# Mutating a minibinder against tubulin polymerization promoting protein

The target was tubulin polymerization promoting protein from Clupeocephala, possibly a single domain of it.

Target sequence: MLYFSLLTALEEAFRRFAIHGDTRATGKEMHGKNWSKLCKDCGVIDGKSITLTDVDIVFSKVKKKSARNITYDEFKTALAELARKKYKDKTGEERLRN

Starting binder sequence: ELEEIIRELEKAFSDFEMSYAELKFIVKIFRRAFRTVKKANGGSGEAEELIELLEELEEALEKLEEEQQ

Folding the sequences together gives this model.
Amino acid sequence: MLYFSLLTALEEAFRRFAIHGDTRATGKEMHGKNWSKLCKDCGVIDGKSITLTDVDIVFSKVKKKSARNITYDEFKTALAELARKKYKDKTGEERLRN
Amino acid sequence: ELEEIIRELEKAFSDFEMSYAELKFIVKIFRRAFRTVKKANGGSGEAEELIELLEELEEALEKLEEEQQ
């Protein structure tokens, strides 16, 4: 089977990390502790532009108000927000619009 | 082939209109996440192949980012 799309692979990565080191996880959603661990282990928190506080705030922002976990869609939103934060002031003139 | 993959990545994040630099950041996170899971699970050929693909994708995005300067 060679039709393994990037989209399927990225969702699989999310699911595997969501259960990494947590025997109670189902893999459908990622707990805040796994999100924080992912950000630490993957170098999202670099001591410069993105801090642990930043990633905790983003997690709280994208999750449902009463949830302790995020879905894959919410995970993608969180990554997009962190990426924009990292490159927000990269070049002021290239933003085109807003 | 890498162009098609980049297009799929852009489609996956199309609601956010990500730049090449932002997409590279996201790909790096996924690559490192897989590497961490691979270490914990003792590694598989499938996981290693995906990590290599993500490495190639990251390099391609870096080149595209540099071309924007």
């Amino acid at each position: 089977m060679l039709y393994f799309s990037l989209l399927t692979a990225l969702e699989e990565a999310f699911r595997r990390f969501a259960i990494h080191g947590d025997t109670r996880a189902t893999g459908k959603e990622m707990h805040g502790k796994n999100w924080s661990k992912l950000c630490k282990d993957c170098g999202v928190i670099d001591g410069k532009s993105i801090t642990l506080t930043d990633v905790d705030i983003v997690f709280s922002k994208v999750k449902k108000k009463s949830a302790r976990n995020i879905t894959y869609d919410e995970f993608k939103t969180a990554l997009a927000e962190l990426a924009r934060k990292k490159y927000k002031d990269k070049t002021g003139e290239e933003r085109l619009r807003n | 082939e890498l162009e098609e993959i980049i297009r799929e990545l852009e489609k996956a994040f199309s609601d956010f209109e990500m730049s090449y630099a932002e997409l590279k950041f996201i790909v790096k996170i996924f690559r490192r996440a897989f590497r961490t899971v691979k270490k914990a699970n003792g590694g598989s050929g499938e996981a290693e192949e995906l990590i290599e693909l993500l490495e190639e994708l990251e390099e391609a995005l870096e080149k595209l980012e540099e071309e924007q300067q």

Every structure and outcome described here was computed, and no binding was measured.

## Across the binder's three helices

The first candidate combined E8D, A33E and Q68V, and its predicted binding was far weaker than that of the starting design. Binder Glu8 had grazed target Ser5, Leu6 and Leu7, while binder Gln68 had no steady partner. Binder Ala33 had sat near target Phe17, Leu38 and Cys42, a largely nonpolar patch where a carboxylate would be costly to bury. That is only a possible explanation, since the mutations came together and the mutant could not be placed reliably on the target. The starting design remained the incumbent, the best so far.

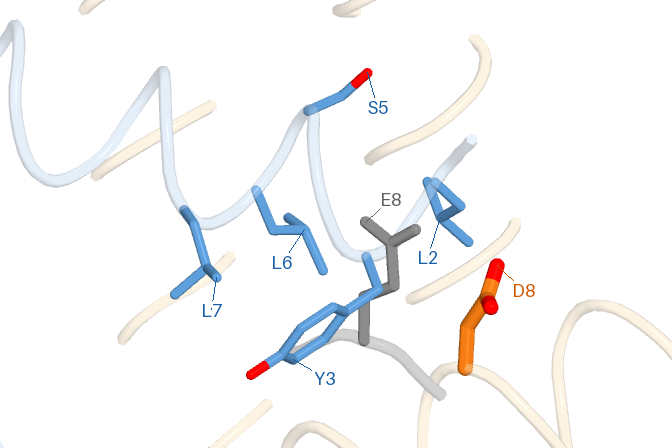
E8D is shown near target Ser5, Leu6 and Leu7, with the old side chain gray, the new one orange and target residues blue. These views use one predicted model apiece and draw its polar contacts as dashes; some don't hold up in repeat predictions, and the text doesn't count them.

Together, M18A, V37D and L50W left predicted binding about the same. In the binder's loop, Ala18 gave up methionine's packing on target Ala80. On helix 2, Asp37 traded valine's contact with target Phe17 for a salt bridge to target Arg16. On helix 3, Trp50 packed on target Ala9, as leucine had. Gains and losses may have cancelled, and the incumbent stayed.

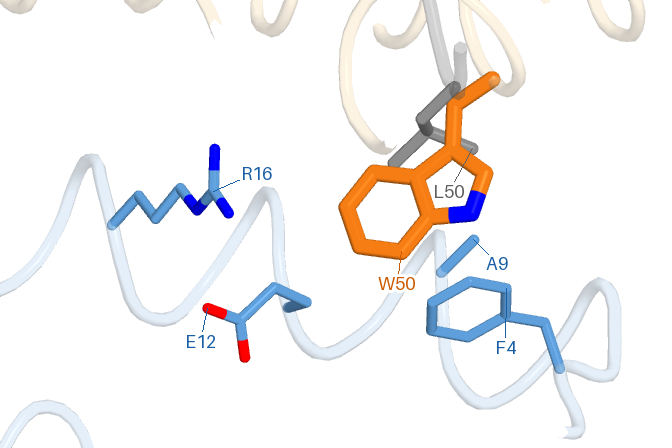
L50W is shown with target Phe4, Ala9, Glu12 and Arg16.

The combination of I5Y, A12E and F25W was expected to enhance affinity. On helix 1, binder Tyr5 kept isoleucine's contact with target Leu6 and added Tyr3, while binder Glu12 formed a salt bridge with target Lys76. On helix 2, binder Trp25 retained phenylalanine's contacts with target Ile50, Leu82, Ala83, Lys86 and Tyr87, and also reached Val44. Better charge pairing and a fuller hydrophobic pocket could both have helped, but their shares could not be separated. All three mutations entered the incumbent.

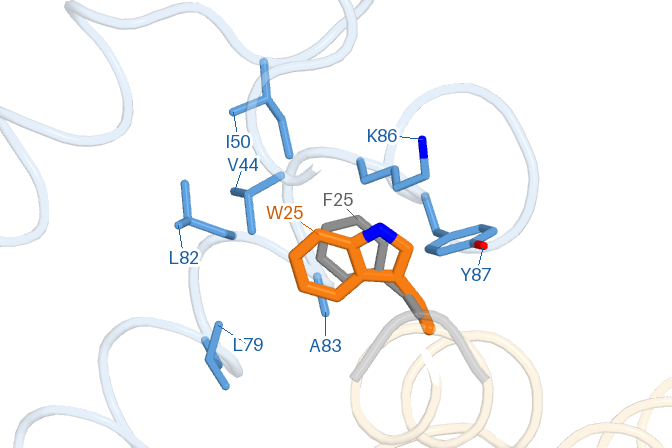
F25W is shown among target Val44, Ile50, Leu79, Leu82, Ala83, Lys86 and Tyr87.

## The pocket at target Tyr72 and the surface around target Ala9

F30Y made no appreciable difference to predicted affinity. Binder Phe30, on helix 2, packed against target Leu10, Tyr72, Phe75 and Leu79. Tyrosine preserved that packing and added a hydrogen bond to target Tyr72. A hydroxyl must give up water to enter an interface, so the bond may only have repaid that cost. The incumbent kept phenylalanine.

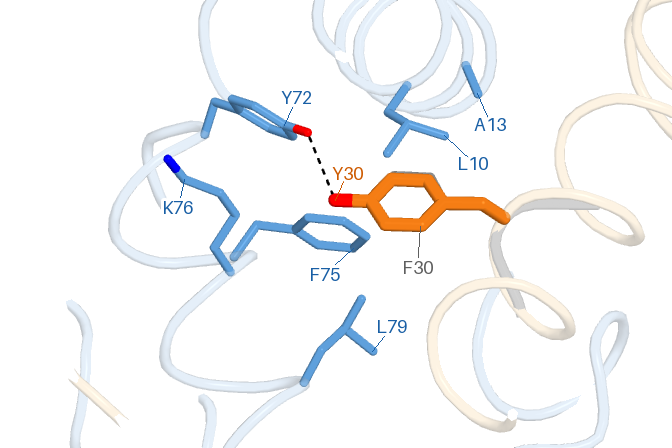
F30Y is shown with target Leu10, Tyr72, Phe75 and Leu79.

With L50Y, predicted binding was stronger. Binder Leu50 had packed only on target Ala9, whereas tyrosine extended to target Phe4 and Glu12. Binder Tyr5 also gained a hydrogen bond to the backbone of target Phe4. A flat ring with a polar tip plausibly suited this partly polar surface and helped settle the target's N-terminal stretch. The earlier tryptophan had not made these extra contacts, so size alone seemed insufficient. Tyr50 was carried forward.

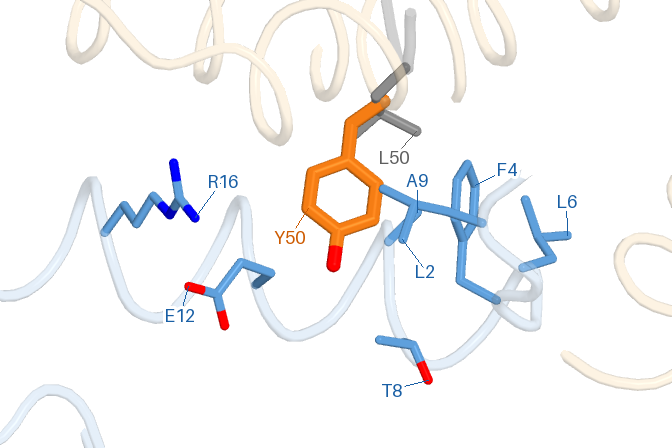
L50Y is shown with target Phe4, Thr8, Ala9 and Glu12.

A candidate carrying E8K, R32Y and Y50S was expected to reduce affinity. Binder Glu8 had by now been hydrogen bonding to the backbone of target Leu6, but lysine found no lasting partner. Binder Tyr32 still packed on target Cys42, without arginine's hydrogen bond to that residue's backbone. Binder Ser50 was too short to do more than brush target Ala9. Any of these losses could have mattered, and the incumbent stood.

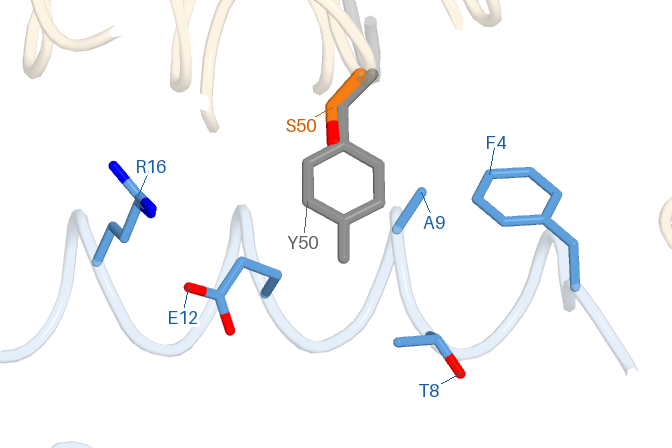
Y50S is shown with target Phe4, Thr8, Ala9, Glu12 and Arg16.

## Along helix 2

F34L strengthened predicted binding. Binder Phe34 had touched target Ala9, Glu12, Ala13 and Arg16, and leucine kept only Ala13. Meanwhile, binder Ala33 regained packing on target Phe17, and binder Tyr50 reached target Thr8. The contacts at position 34 did not explain the gain, but the smaller side chain may have relieved crowding and let its neighbors sit better. This candidate became the incumbent.

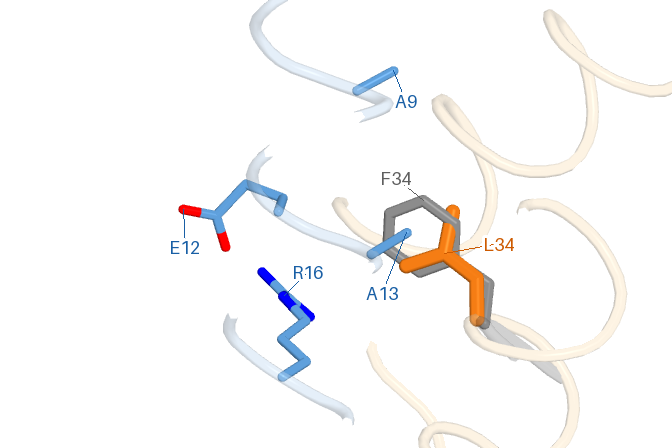
F34L is shown with target Ala9, Glu12, Ala13 and Arg16.

Predicted affinity was essentially unchanged by A21E. Binder residue 21, near the beginning of helix 2, packed on target Tyr87 as either alanine or glutamate. The added charge formed no salt bridge and presumably stayed in water. Alanine was retained.

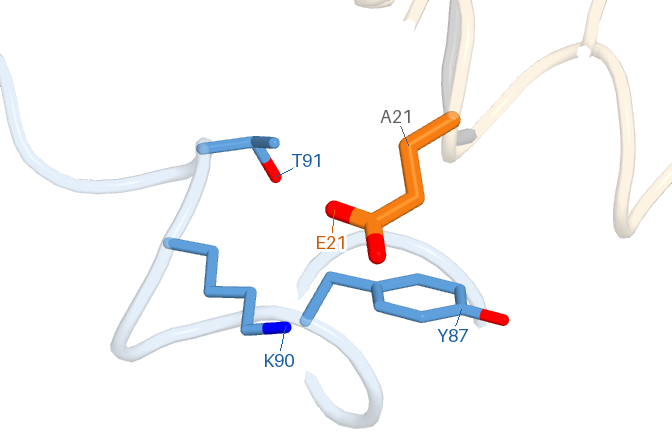
A21E is shown with target Tyr87, Lys90 and Thr91.

For F30L, predicted binding was weaker. Leucine still touched target Leu10, Ala13, Phe75 and Leu79, but lost phenylalanine's contact with Tyr72. Binder Trp25 and Ile29 also lost their packing on target Leu79. This pocket appeared to need the reach and flat face of an aromatic ring, so the exchange that had helped at position 34 did not transfer. Phe30 stayed.

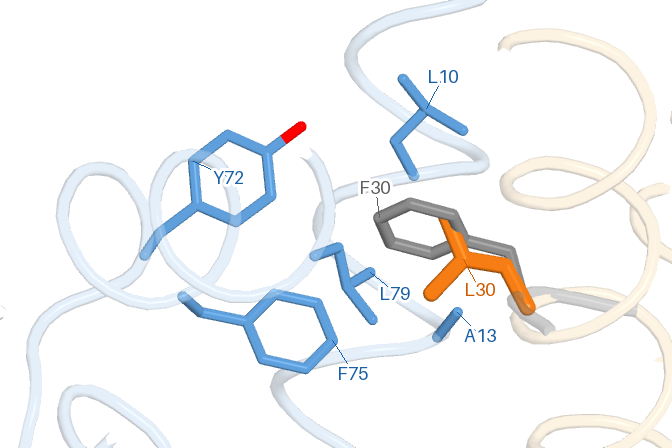
F30L is shown among target Leu10, Ala13, Tyr72, Phe75 and Leu79.

V37I had little effect on expected affinity. Toward the end of binder helix 2, both branched side chains packed on target Arg16, Phe17 and His20. The extra carbon found no new partner, and the incumbent kept valine.

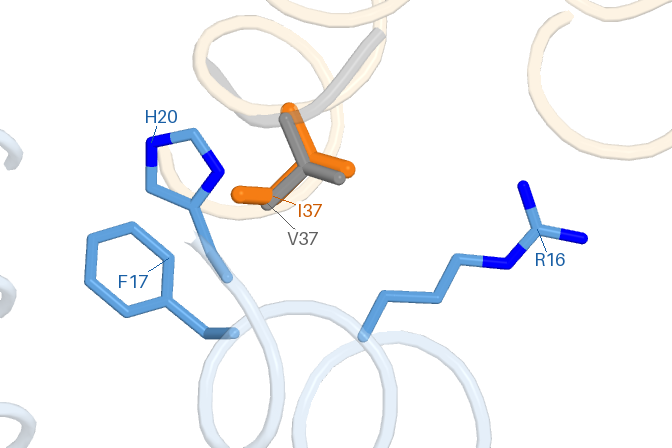
V37I is shown with target Arg16, Phe17 and His20.

## Polar groups around the hydrophobic contacts

Introducing Y5F, E12K and Y50F together weakened predicted binding. Binder Phe5 lost tyrosine's hydrogen bond to the backbone of target Phe4 and shifted toward target Leu7 and Leu10. Binder Lys12 lost glutamate's salt bridge to target Lys76 and its hydrogen bond to target Tyr72. Binder Phe50 left target Phe4 and touched Arg16. Repulsion between the lysines was a plausible contributor, although it was not separated from the removal of the hydroxyls. None of these mutations was kept.

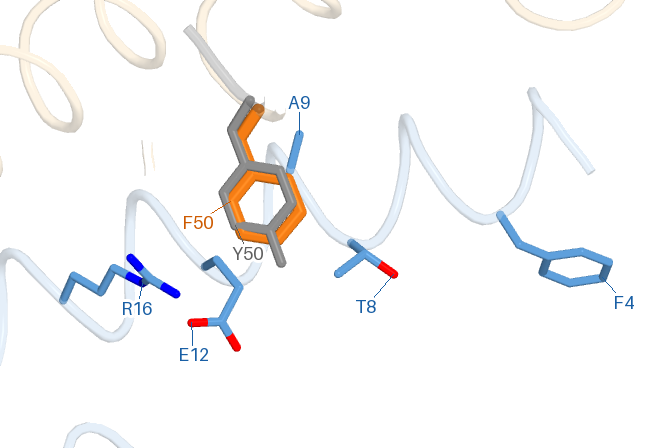
Y50F is shown with target Phe4, Thr8, Ala9, Glu12 and Arg16.

F30Y, tried again in the newer incumbent, once more left predicted binding about level. Binder Tyr30 kept the ring's packing and hydrogen bonded to target Tyr72, but binder Glu12 lost its own bond to that residue. Binder Trp25 and Ile29 also slipped off target Leu79, as they had with F30L, suggesting that this slip alone did not account for leucine's result. The incumbent was unchanged.

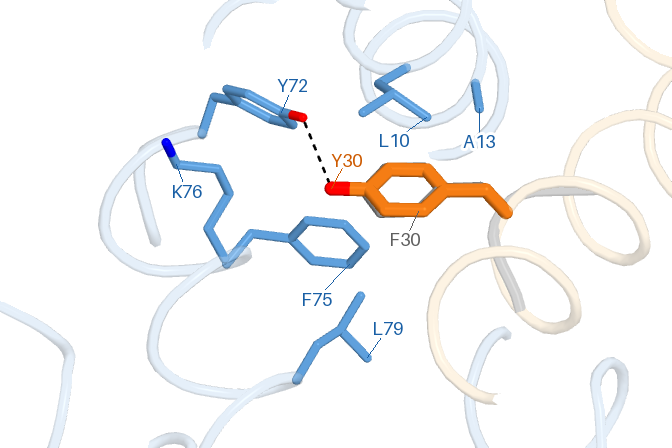
F30Y is shown with target Leu10, Ala13, Tyr72, Phe75, Lys76 and Leu79.

## The patch at target Phe17 and the target's N-terminal stretch

A33G was expected to reduce affinity. The methyl group of binder Ala33 had packed on target Phe17, whereas glycine only skimmed Phe17, Leu38 and Cys42. Its neighbors rearranged, with binder Phe30 gaining target Phe17 but losing Tyr72. Glycine probably left a gap and may have loosened helix 2. Together with the first candidate, this suggested a site suited to a small nonpolar side chain, and Ala33 remained.

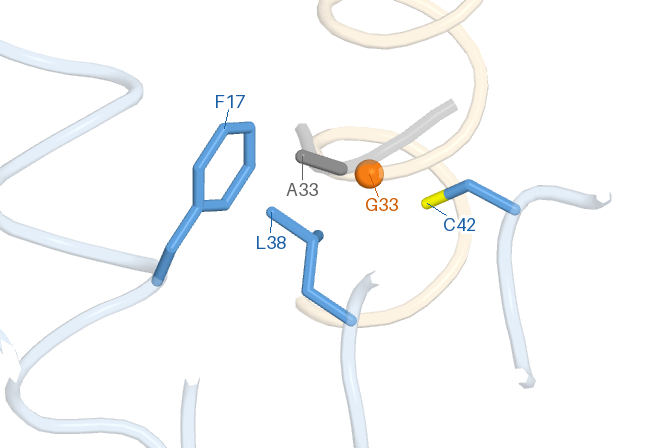
A33G is shown with target Phe17, Leu38 and Cys42.

Predicted binding was also weaker with E8L. Binder Leu8 packed on target Leu2 and Tyr3 but could not replace glutamate's hydrogen bond to the backbone of target Leu6. The bond from binder Tyr5 to the backbone of target Phe4 disappeared too. Glutamate's length and carboxylate may have helped hold this stretch in place, consistent with the results of the candidates containing Asp8 or Lys8. Glu8 was retained.

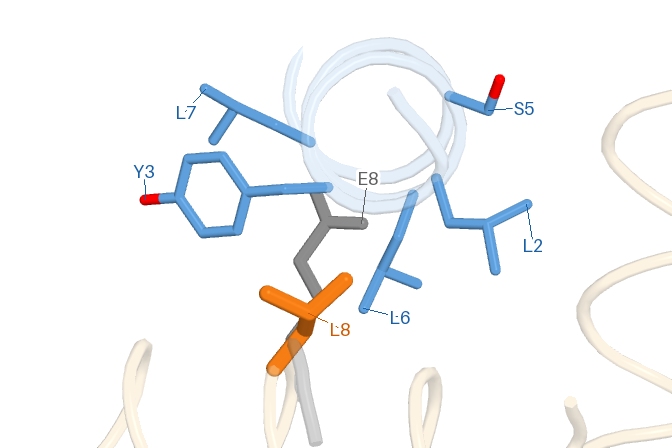
E8L is shown with target Leu2, Tyr3, Ser5, Leu6 and Leu7.

## Helices 2 and 3 near target Ala9 and Leu10

F30D, R32F and L54V together gave far weaker predicted binding. Of phenylalanine's partners, binder Asp30 kept only target Leu10. Binder Phe32 packed on target Cys42 but lost the backbone hydrogen bond, and binder residue 54 was marginal to the interface as either leucine or valine. A short, charged side chain in a hydrophobic pocket was the likeliest cause, although it was never tested alone. The incumbent stayed.

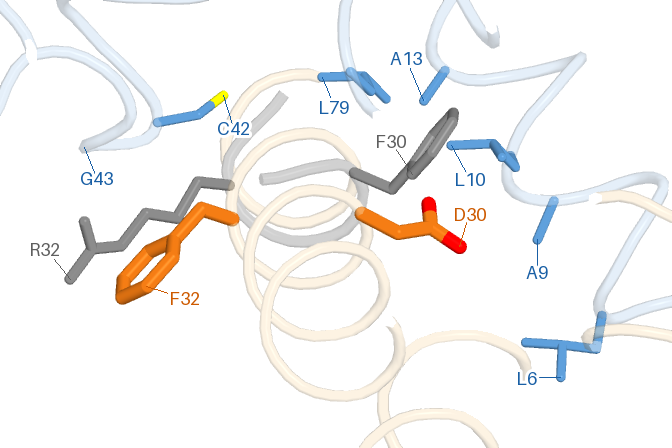
F30D and R32F are shown with target Leu10, Ala13, Cys42 and Leu79.

Y50A reduced predicted affinity. Binder Tyr50 had covered target Phe4, Thr8, Ala9 and Glu12, while alanine scarcely reached Ala9. Hydrogen bonds from binder Tyr5 to target Phe4 and from binder Glu12 to target Tyr72 were lost as well. The tyrosine therefore seemed to support helix 1's contacts in addition to making its own, and it was kept.

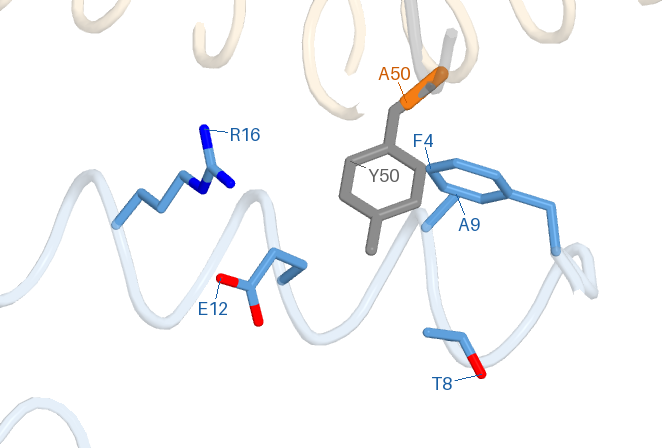
Y50A is shown with target Phe4, Thr8, Ala9, Glu12 and Arg16.

## The whole interface

The best design carried I5Y, A12E, F25W, F34L and L50Y. Its interface was confidently modelled, and its predicted binding was far stronger than the starting design's.

Final binder sequence: ELEEYIRELEKEFSDFEMSYAELKWIVKIFRRALRTVKKANGGSGEAEEYIELLEELEEALEKLEEEQQ

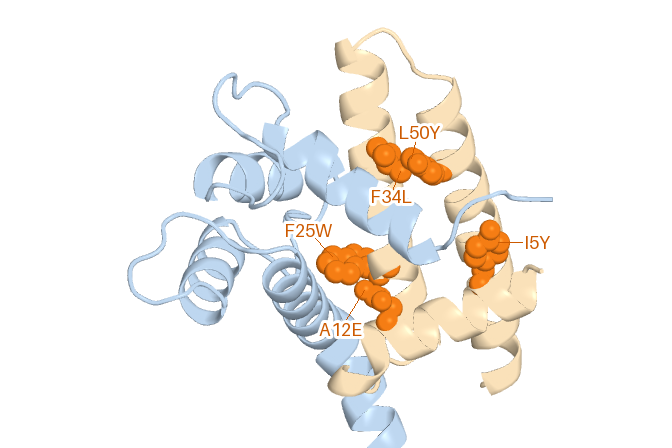
The final complex is shown with the target pale blue, the binder pale orange and the side chains that differ from the start as orange spheres.

The predictions favored a hydrophobic face on binder helix 2, with each side chain sized to its site. Position 30 called for an aromatic ring, phenylalanine or tyrosine, against target Leu10, Tyr72, Phe75 and Leu79. Trp25 filled the pocket between target Val44 and Tyr87, flanked by binder Ile26 and Ile29, although its benefit was seen only in combination. Smaller residues suited binder positions 33 and 34, with alanine against target Phe17 and leucine against target Ala13. On helix 3, tyrosine was preferred at position 50, spanning target Phe4 to Glu12.

Around this core, the predictions favored polar groups with definite partners. Binder Glu8 bonded to the target's N-terminal backbone and had the clearest individual support. Binder Tyr5 on the same stretch, Glu12 opposite target Lys76 and Arg32 at the backbone of target Cys42 were supported only by combined mutations. Binder positions 21 and 37 tolerated the single changes tried.

The predictions argued against leucine at binder positions 8 and 30, glycine at 33, the bulk of phenylalanine at 34 and a very short side chain at 50. With less certainty, they also argued against lysine facing target Lys76 and against a carboxylate buried at binder position 30 or 33.